# Lab notebook: a nanobody against a cell division protein from Aminiphilus

The target is a cell division protein from Aminiphilus, and the sequence used may be only one domain of it. Every structure and outcome below was computed by a structure prediction model; none has been tested at the bench.

Target sequence: MDERTYETLVLGTRLFIDLWSVKGFVPVNCEHPEDVRTVWSRLVEERVAFILVEEGWFERLPHPVKQRIHHMGRPVWVPFPDMKLRED

The chemical problem is a mostly greasy surface. Target strands present F50, L52, V76, V78 and F80, with W20 on a nearby helix and F25 and P81 on loops. Such a patch favors binder side chains that are nonpolar and shaped to fit closely. It also has polar features: T8, the charged K23, and backbone near Y6 that can hydrogen-bond.

The binder is a nanobody, a single antibody domain that reaches its target mainly through three loops, CDR1 to CDR3. Residues are numbered sequentially along each chain, not by an antibody scheme.

Starting binder sequence: QVQLQESGGGLVAAGGSLRLSCAASGNTFGILIMGWYRQAPGKERELVASIVGKNNAFYADSVKGRFTISRDNAKNTVYLAMASLKPEDTAVYYCAAGGPGALLGYIRDSELYDYWGQGTQVTVSS

Predicted starting complex, target first:
Amino acid sequence: MDERTYETLVLGTRLFIDLWSVKGFVPVNCEHPEDVRTVWSRLVEERVAFILVEEGWFERLPHPVKQRIHHMGRPVWVPFPDMKLRED
Amino acid sequence: QVQLQESGGGLVAAGGSLRLSCAASGNTFGILIMGWYRQAPGKERELVASIVGKNNAFYADSVKGRFTISRDNAKNTVYLAMASLKPEDTAVYYCAAGGPGALLGYIRDSELYDYWGQGTQVTVSS
């Protein structure tokens, strides 16, 4: 249970996932937010520290899921705008 | 392309309080994380507190319960309220900001932050 086993996941459309996977984020394939239940157990594994999530994808999540995310407090879901990676 | 400007440092007696501010200006579009590091003479720079996104705060164990980080996203400003100050808190405090890459170091790897302020001195006298 050391910090080196923690994971930071990425969710979003294919382009967003591909962009951030190159940087070392761990992709979870769930292109449509309405299907998030099919990957939910992976997303809430104890080792998952952060989920970088494309903002538009996150906004389209079902309302009950968004409420659950707010109440859980872990992992930390971090919405981020869709943008090209050019200078990072 | 992003400038960070700290203010609020100074000399304070042990047990006292200070409030640091850091304003970000320029092209702040890609900033996800803002926070504070400190460096005492002869020591490595260490994380004090950071805020991820709107309100997810993280603290070093040495300051938990005494320091509070907050963020005013409308003004791209982060604050560090420091209470119950100890001589051991004496250091130069640096504001830092970064994009999503900083998450890969679990907030603690200073090399993953893209922008840094010039620092503000906090001195806590006995």

In the starting model, CDR1 placed F29 on target P81 and L32 on V78 and F80. CDR2 set V52 on V78, N56 on V76 and F58 on F50. CDR3 contributed most: P100 lay on W20, L52 and F80, L103 and L104 reached the F25 region, I107 met F50, and the Y106 side chain hydrogen-bonded to the backbone of Y6. Each candidate below was compared with the parent sequence, meaning the best design at that point.

## 1. L103Q

The first swap was in CDR3, where the binder's L103 touched T8, F25 and F50 of the target. Glutamine is similar in length to leucine but carries a polar amide.

The swap was predicted to be severely harmful, and the parent sequence stayed as it was. The model gave no trustworthy placement for the candidate, so no contacts can be assigned to Q103. A likely reason is the cost of burying a polar group between F25 and F50.

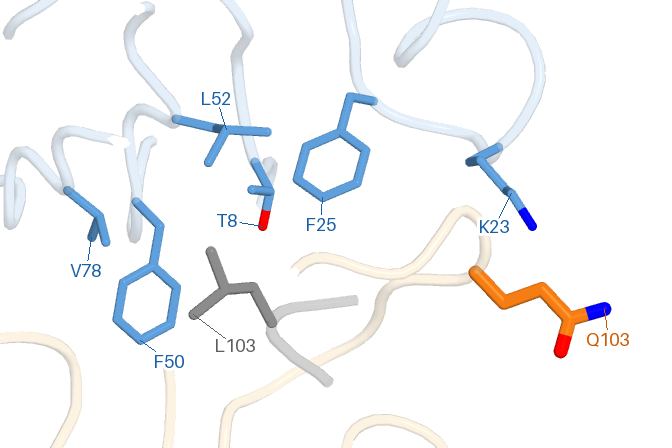
L103Q, with the old side chain in gray, the new one in orange and target residues in blue, including T8, F25 and F50; the variant is laid onto the earlier design's pose. Throughout, dashed lines are the polar contacts of just the one model drawn; the text counts only contacts that most of the models share.

## 2. L32V

L32, in CDR1, rested on target V78 and F80. Valine is also nonpolar, but one carbon shorter and branched closer to the backbone.

This candidate was predicted to improve binding, and L32V was carried into the parent sequence. V32 kept both contacts, while the binder's V52 lost its contact with V78. The contact list does not explain the gain; the smaller side chain may simply fit better beside V78 and F80.

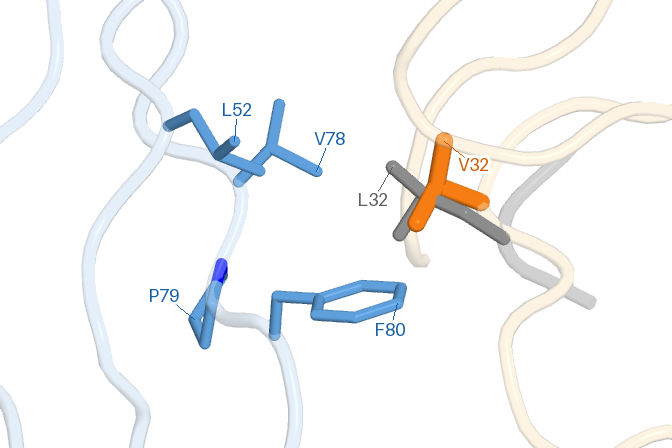
L32V beside target residues L52, V78, P79 and F80.

## 3. F58W

F58, in CDR2, stacked against target F50. Tryptophan keeps the aromatic character and adds a second ring.

Binding was predicted to be impaired, so phenylalanine stayed. W58 still touched F50 and gained V76, but elsewhere the binder's Y106 gave up A49 and shifted toward R4. The extra bulk may have disturbed the neighboring fit, at a greater cost than the added contact repaid.

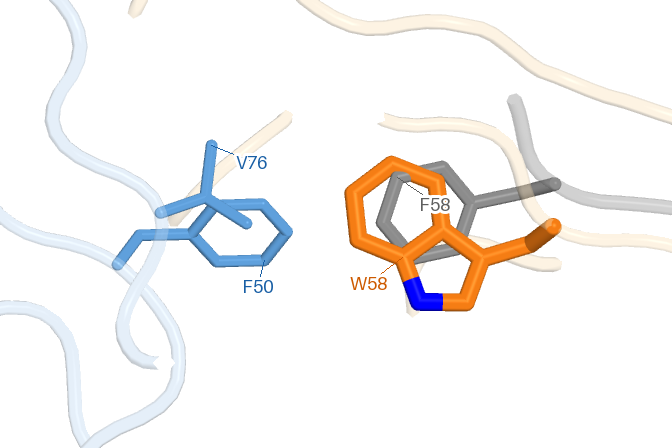
F58W beside target residues F50 and V76.

## 4. I107L

I107, near the end of CDR3, also packed against F50. Leucine has the same number of carbons and much the same greasiness, with its branch one position further out.

The swap was predicted to be helpful, and I107L joined L32V in the parent sequence. L107 held the same contact with F50. Around it, the binder's F58 gained V76 and L103 gained T8, while Y106 lost E3. Since composition barely changed, the difference in shape is the likeliest cause.

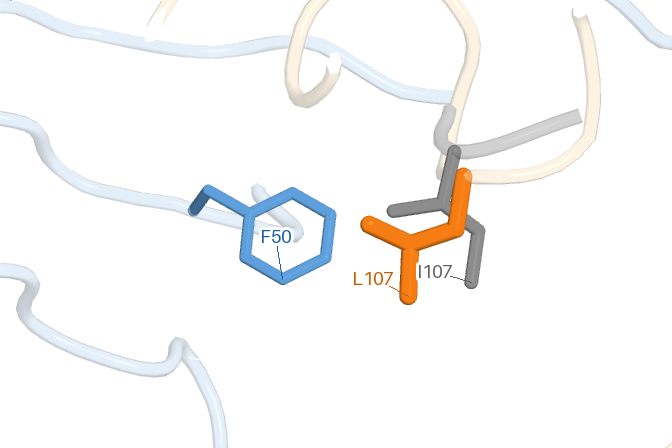
I107L beside target residue F50.

## 5. F29Y

F29, in CDR1, lay against P81 and R86 of the target. Tyrosine adds a hydroxyl to the same ring.

This candidate was predicted to be harmless, no better and no worse than the parent sequence, which was kept. Y29 held P81 but lost R86, and the binder's F58 lost V76. The aromatic ring common to both residues probably does most of the work here.

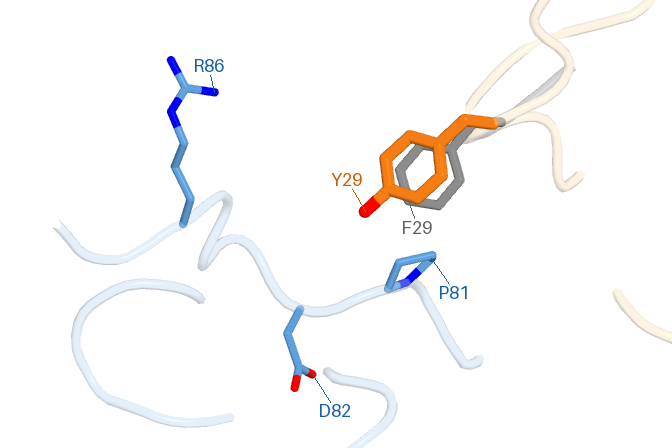
F29Y beside target residues P81, D82 and R86.

## 6. L107Y

Position 107 came up again, now starting from leucine, which touched F50. Tyrosine offered an aromatic ring and a hydroxyl in its place.

Binding was predicted to be impaired, and L107 stayed. Y107 still reached F50, but the binder's F58 lost V76 and L103 lost T8. Tyrosine is larger than either leucine or isoleucine, and that bulk may have loosened the packing of its neighbors.

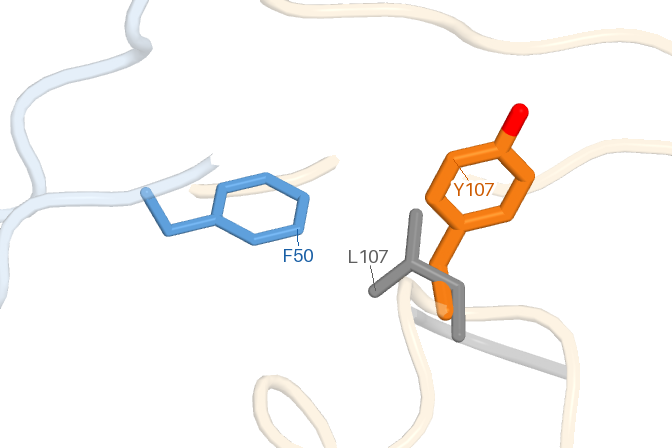
L107Y beside target residue F50.

## 7. N56V

N56, in CDR2, was a polar residue lying against a greasy one, target V76. Valine would match it in character.

The swap was predicted to make essentially no difference, so the parent sequence was unchanged. V56 kept the V76 contact. The binder's V52 exchanged F50 for V78, and L103 lost T8. Better-matched polarity brought no visible return, perhaps because this contact contributes little.

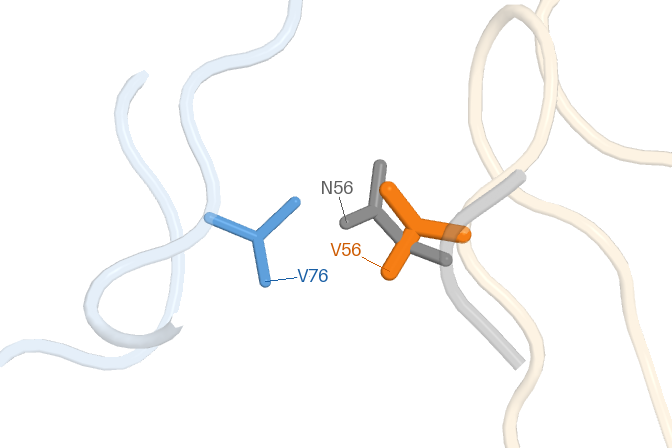
N56V beside target residue V76.

## 8. L104G

L104, in CDR3, covered target F25. Glycine removes the side chain entirely.

Predicted binding suffered badly, and L104 was retained. G104 made no steady contact with the target. The simplest inference is that F25 lost its greasy cover, though glycine's added flexibility could also have contributed.

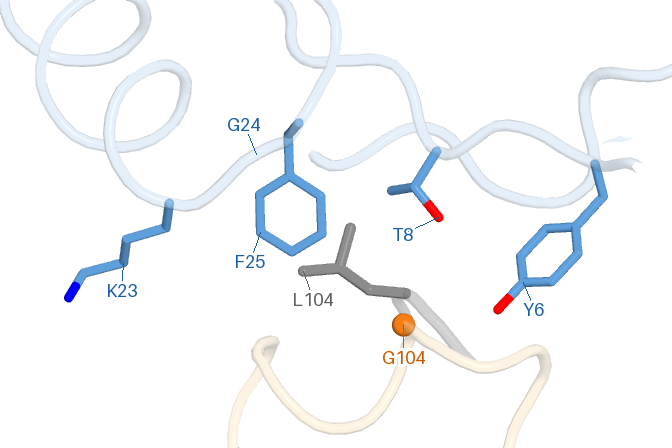
L104G beside target residues Y6, T8, K23, G24 and F25.

## 9. G105S

G105 sat between L104 and Y106 in CDR3 and had no steady contact with the target. Serine adds a small polar side chain.

Even so, the candidate was predicted to be harmful, and glycine stayed. S105 touched nothing on the target either; the only recorded change was the loss of V76 by the binder's F58. Glycine allows backbone shapes that other residues resist, so the loop may have needed that freedom.

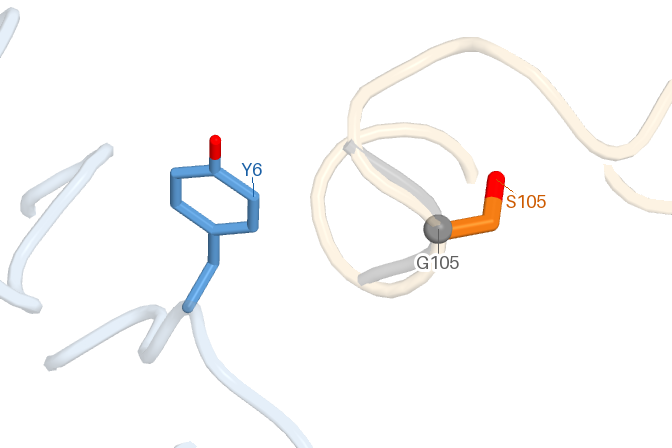
G105S beside target residue Y6.

## 10. N56F

Back at position 56, asparagine still rested on V76. This time the replacement was phenylalanine, a much larger greasy side chain.

Binding was predicted to be impaired, so asparagine was kept. F56 touched M1, F50 and V76, while the binder's F58 lost both F50 and V76. L103 lost its packing on T8, though its backbone formed a hydrogen bond to Y6; L104 gained G24 and Y106 gained R4. The new ring appears to have displaced F58 from F50, a trade rather than an addition.

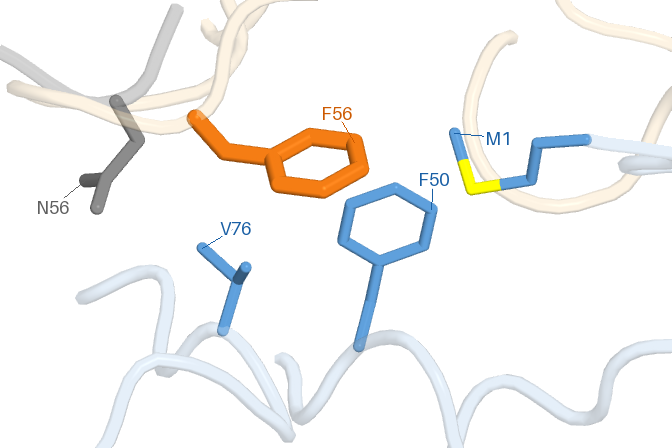
N56F beside target residues M1, F50 and V76.

## 11. L103Q

The glutamine swap was repeated in the improved parent sequence. There, L103 packed on T8, F25, F50 and V78, and its backbone hydrogen-bonded to T8.

It was again predicted to be severely harmful, and leucine stayed. As before, the model could not place the candidate with confidence, so its contacts remain unknown. The changes at positions 32 and 107 had not made a polar side chain acceptable here, in keeping with a greasy setting.

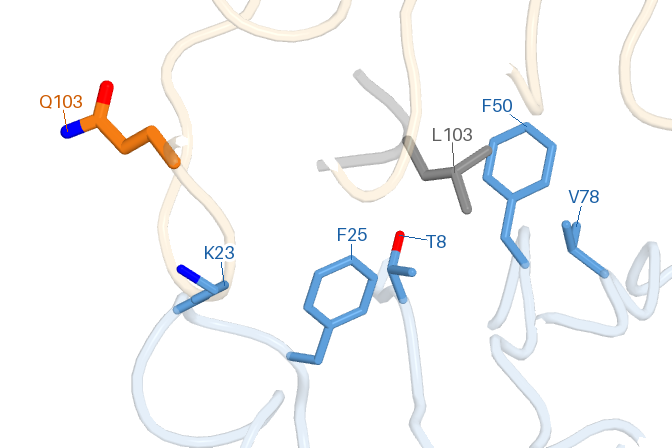
L103Q in the later parent sequence, laid onto the earlier design's pose, beside target residues T8, K23, F25, F50 and V78.

## 12. L103W

The same leucine, with the same contacts, was next swapped for tryptophan. This kept a largely nonpolar side chain but made it far bulkier.

The predicted loss was again large, and the parent sequence stood. No reliable pose emerged, so nothing can be said about what W103 touched. Size is the likely obstacle, since the space that holds leucine may not admit a double ring.

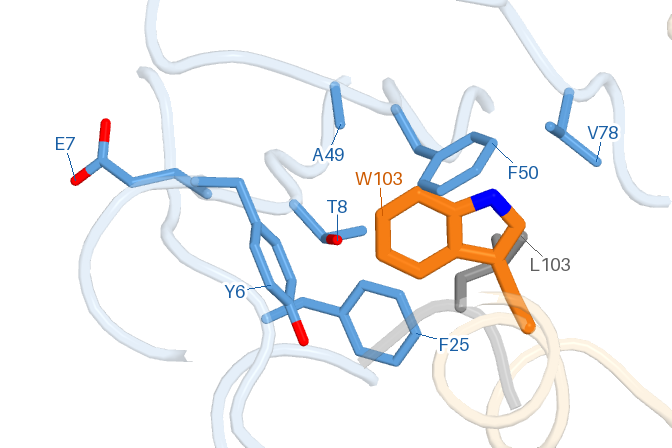
L103W, laid onto the earlier design's pose, beside target residues including T8, F25, F50 and V78.

## 13. L104M

L104 still covered F25. Methionine is nonpolar and close to leucine in size, but longer and unbranched.

The candidate was predicted to impair binding, though less drastically than L104G, and leucine was kept. M104 actually touched more of the target, namely T8, G24 and F25, while the binder's F58 lost V76. The contact count does not explain the result; methionine's greater flexibility may make it costlier to hold in place.

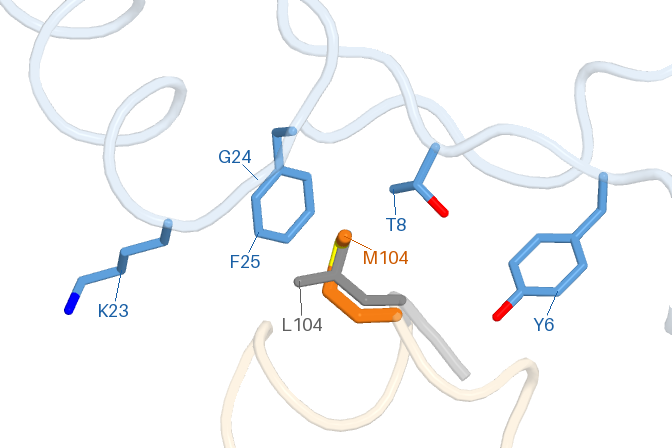
L104M beside target residues Y6, T8, K23, G24 and F25.

## 14. N56E

N56, on V76, was now exchanged for glutamate, which is slightly longer and negatively charged.

This was predicted to be harmless, with no clear change either way, and asparagine remained. E56 still lay against V76. The binder's F29 lost R86 and F58 lost V76. The charge was tolerated, perhaps because the side chain stays partly exposed to water.

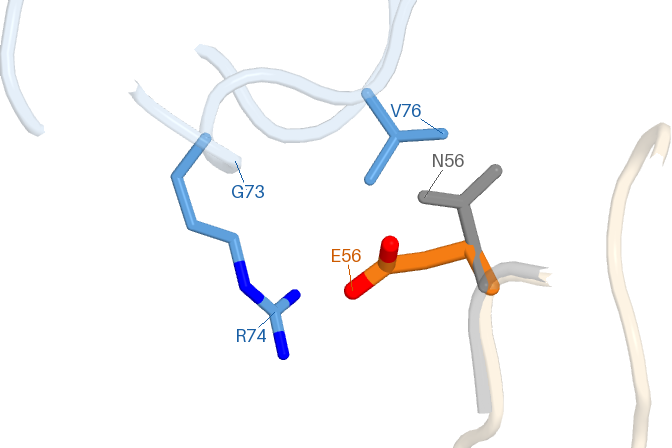
N56E beside target residues G73, R74 and V76.

## 15. Y106H

Y106, in CDR3, packed on Y6, A49 and F50 of the target. Histidine is smaller, more polar and has a different ring.

Binding was predicted to be impaired, and tyrosine stayed. H106 made only weak, glancing contact with D2, R4 and Y6. The binder's L103 formed a backbone hydrogen bond to Y6 but lost its packing on T8, F29 lost R86 and F58 lost V76. Histidine probably offers too little nonpolar surface to replace tyrosine over A49 and F50.

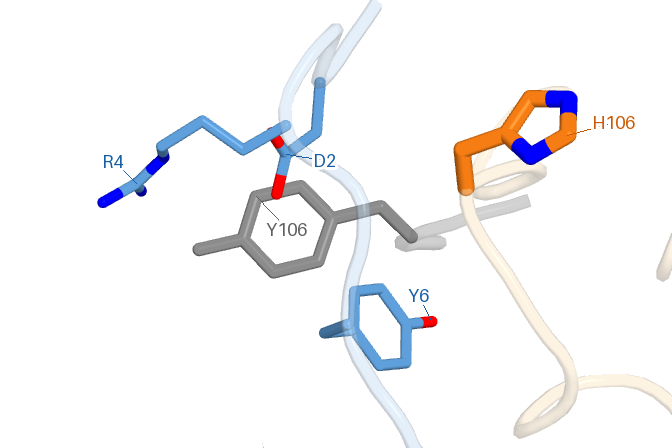
Y106H beside target residues D2, R4 and Y6, with the old binder laid onto the new pose.

## 16. I33V

I33, in CDR1 next to V32, made no steady contact with the target. Valine is one carbon smaller and equally nonpolar.

The swap was predicted to improve binding, and I33V entered the parent sequence. V33 did not touch the target either, and the one recorded change was a loss, R86 by the binder's F29. Contacts therefore cannot account for the gain; a subtle effect on packing inside the nanobody is possible.

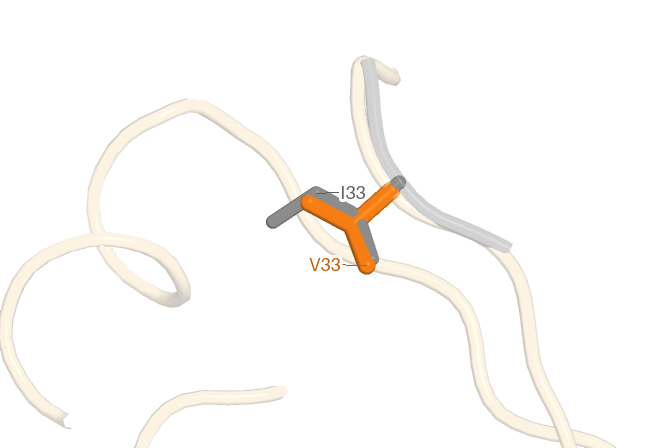
I33V, with no target residue close enough to be drawn.

## 17. L104Y

L104, still on F25, was swapped for tyrosine, which is larger, aromatic and carries a hydroxyl.

Binding was predicted to be strongly impaired, and leucine held its place. Y104 touched G24 but no longer packed on F25. The larger ring probably did not fit where leucine had, leaving F25 without its partner.

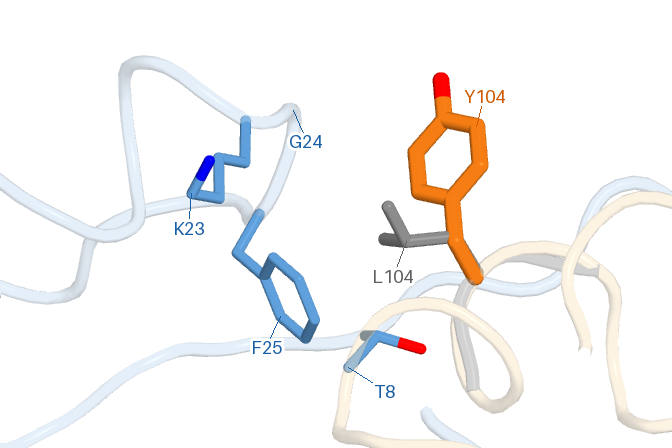
L104Y beside target residues T8, K23, G24 and F25.

## 18. P100F

P100, early in CDR3, packed on W20, L52 and F80. Phenylalanine is also nonpolar, but larger and without proline's rigid backbone ring.

The swap was predicted to be severely harmful, so proline stayed. The model gave no dependable pose, leaving the contacts of F100 unknown. Added bulk is a plausible cause, although the loss of proline's rigidity cannot be separated from it.

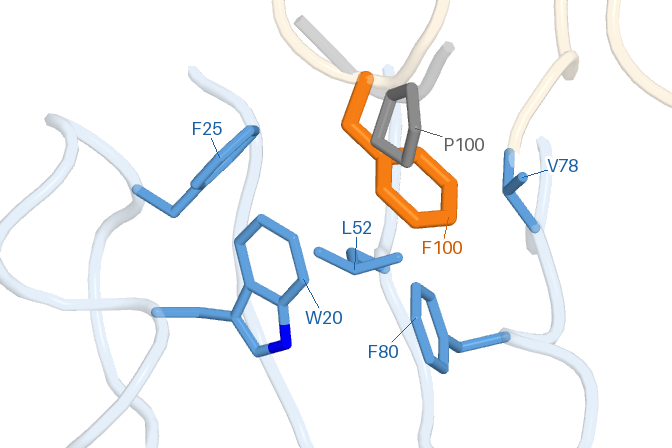
P100F beside target residues W20, F25, L52, V78 and F80.

## The final design

The best design carried L32V, I33V and I107L together. It was predicted to bind far better than the starting binder, with a confidently modelled interface.

Final binder sequence: QVQLQESGGGLVAAGGSLRLSCAASGNTFGIVVMGWYRQAPGKERELVASIVGKNNAFYADSVKGRFTISRDNAKNTVYLAMASLKPEDTAVYYCAAGGPGALLGYLRDSELYDYWGQGTQVTVSS

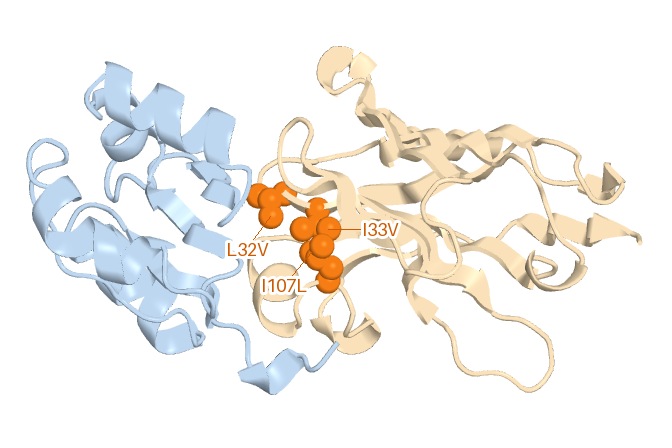
The whole final complex, with the target in pale blue, the binder in pale orange and the side chains that differ from the start as orange spheres.

## What this target wants from a binder

The predictions favor a compact, greasy CDR3. Position 103 wants leucine among T8, F50 and V78: polar glutamine and bulky tryptophan both failed badly. Position 104 wants leucine over F25; glycine, methionine and tyrosine all lost, so neither greasiness nor extra contacts were enough. P100 is best left on W20, L52 and F80, at least rather than replaced by phenylalanine.

Around F50, the predictions favor leucine at 107 over isoleucine or tyrosine, phenylalanine at 58 over tryptophan, and tyrosine at 106 over histidine. G105 is worth keeping although it touches nothing.

In CDR1, valine was favored over leucine at 32, against V78 and F80, and over isoleucine at 33, for reasons the contacts do not show. An aromatic ring suits position 29 by P81, with or without a hydroxyl. Position 56, on V76, is forgiving: asparagine, valine and glutamate scored alike, and only bulky phenylalanine hurt.

The main things to avoid are polar groups in the greasy center and oversized rings where a small side chain already fits. Counting contacts is also a poor guide. F58 lost V76 in harmless and harmful candidates alike, and M104 touched more of the target yet was predicted to do worse.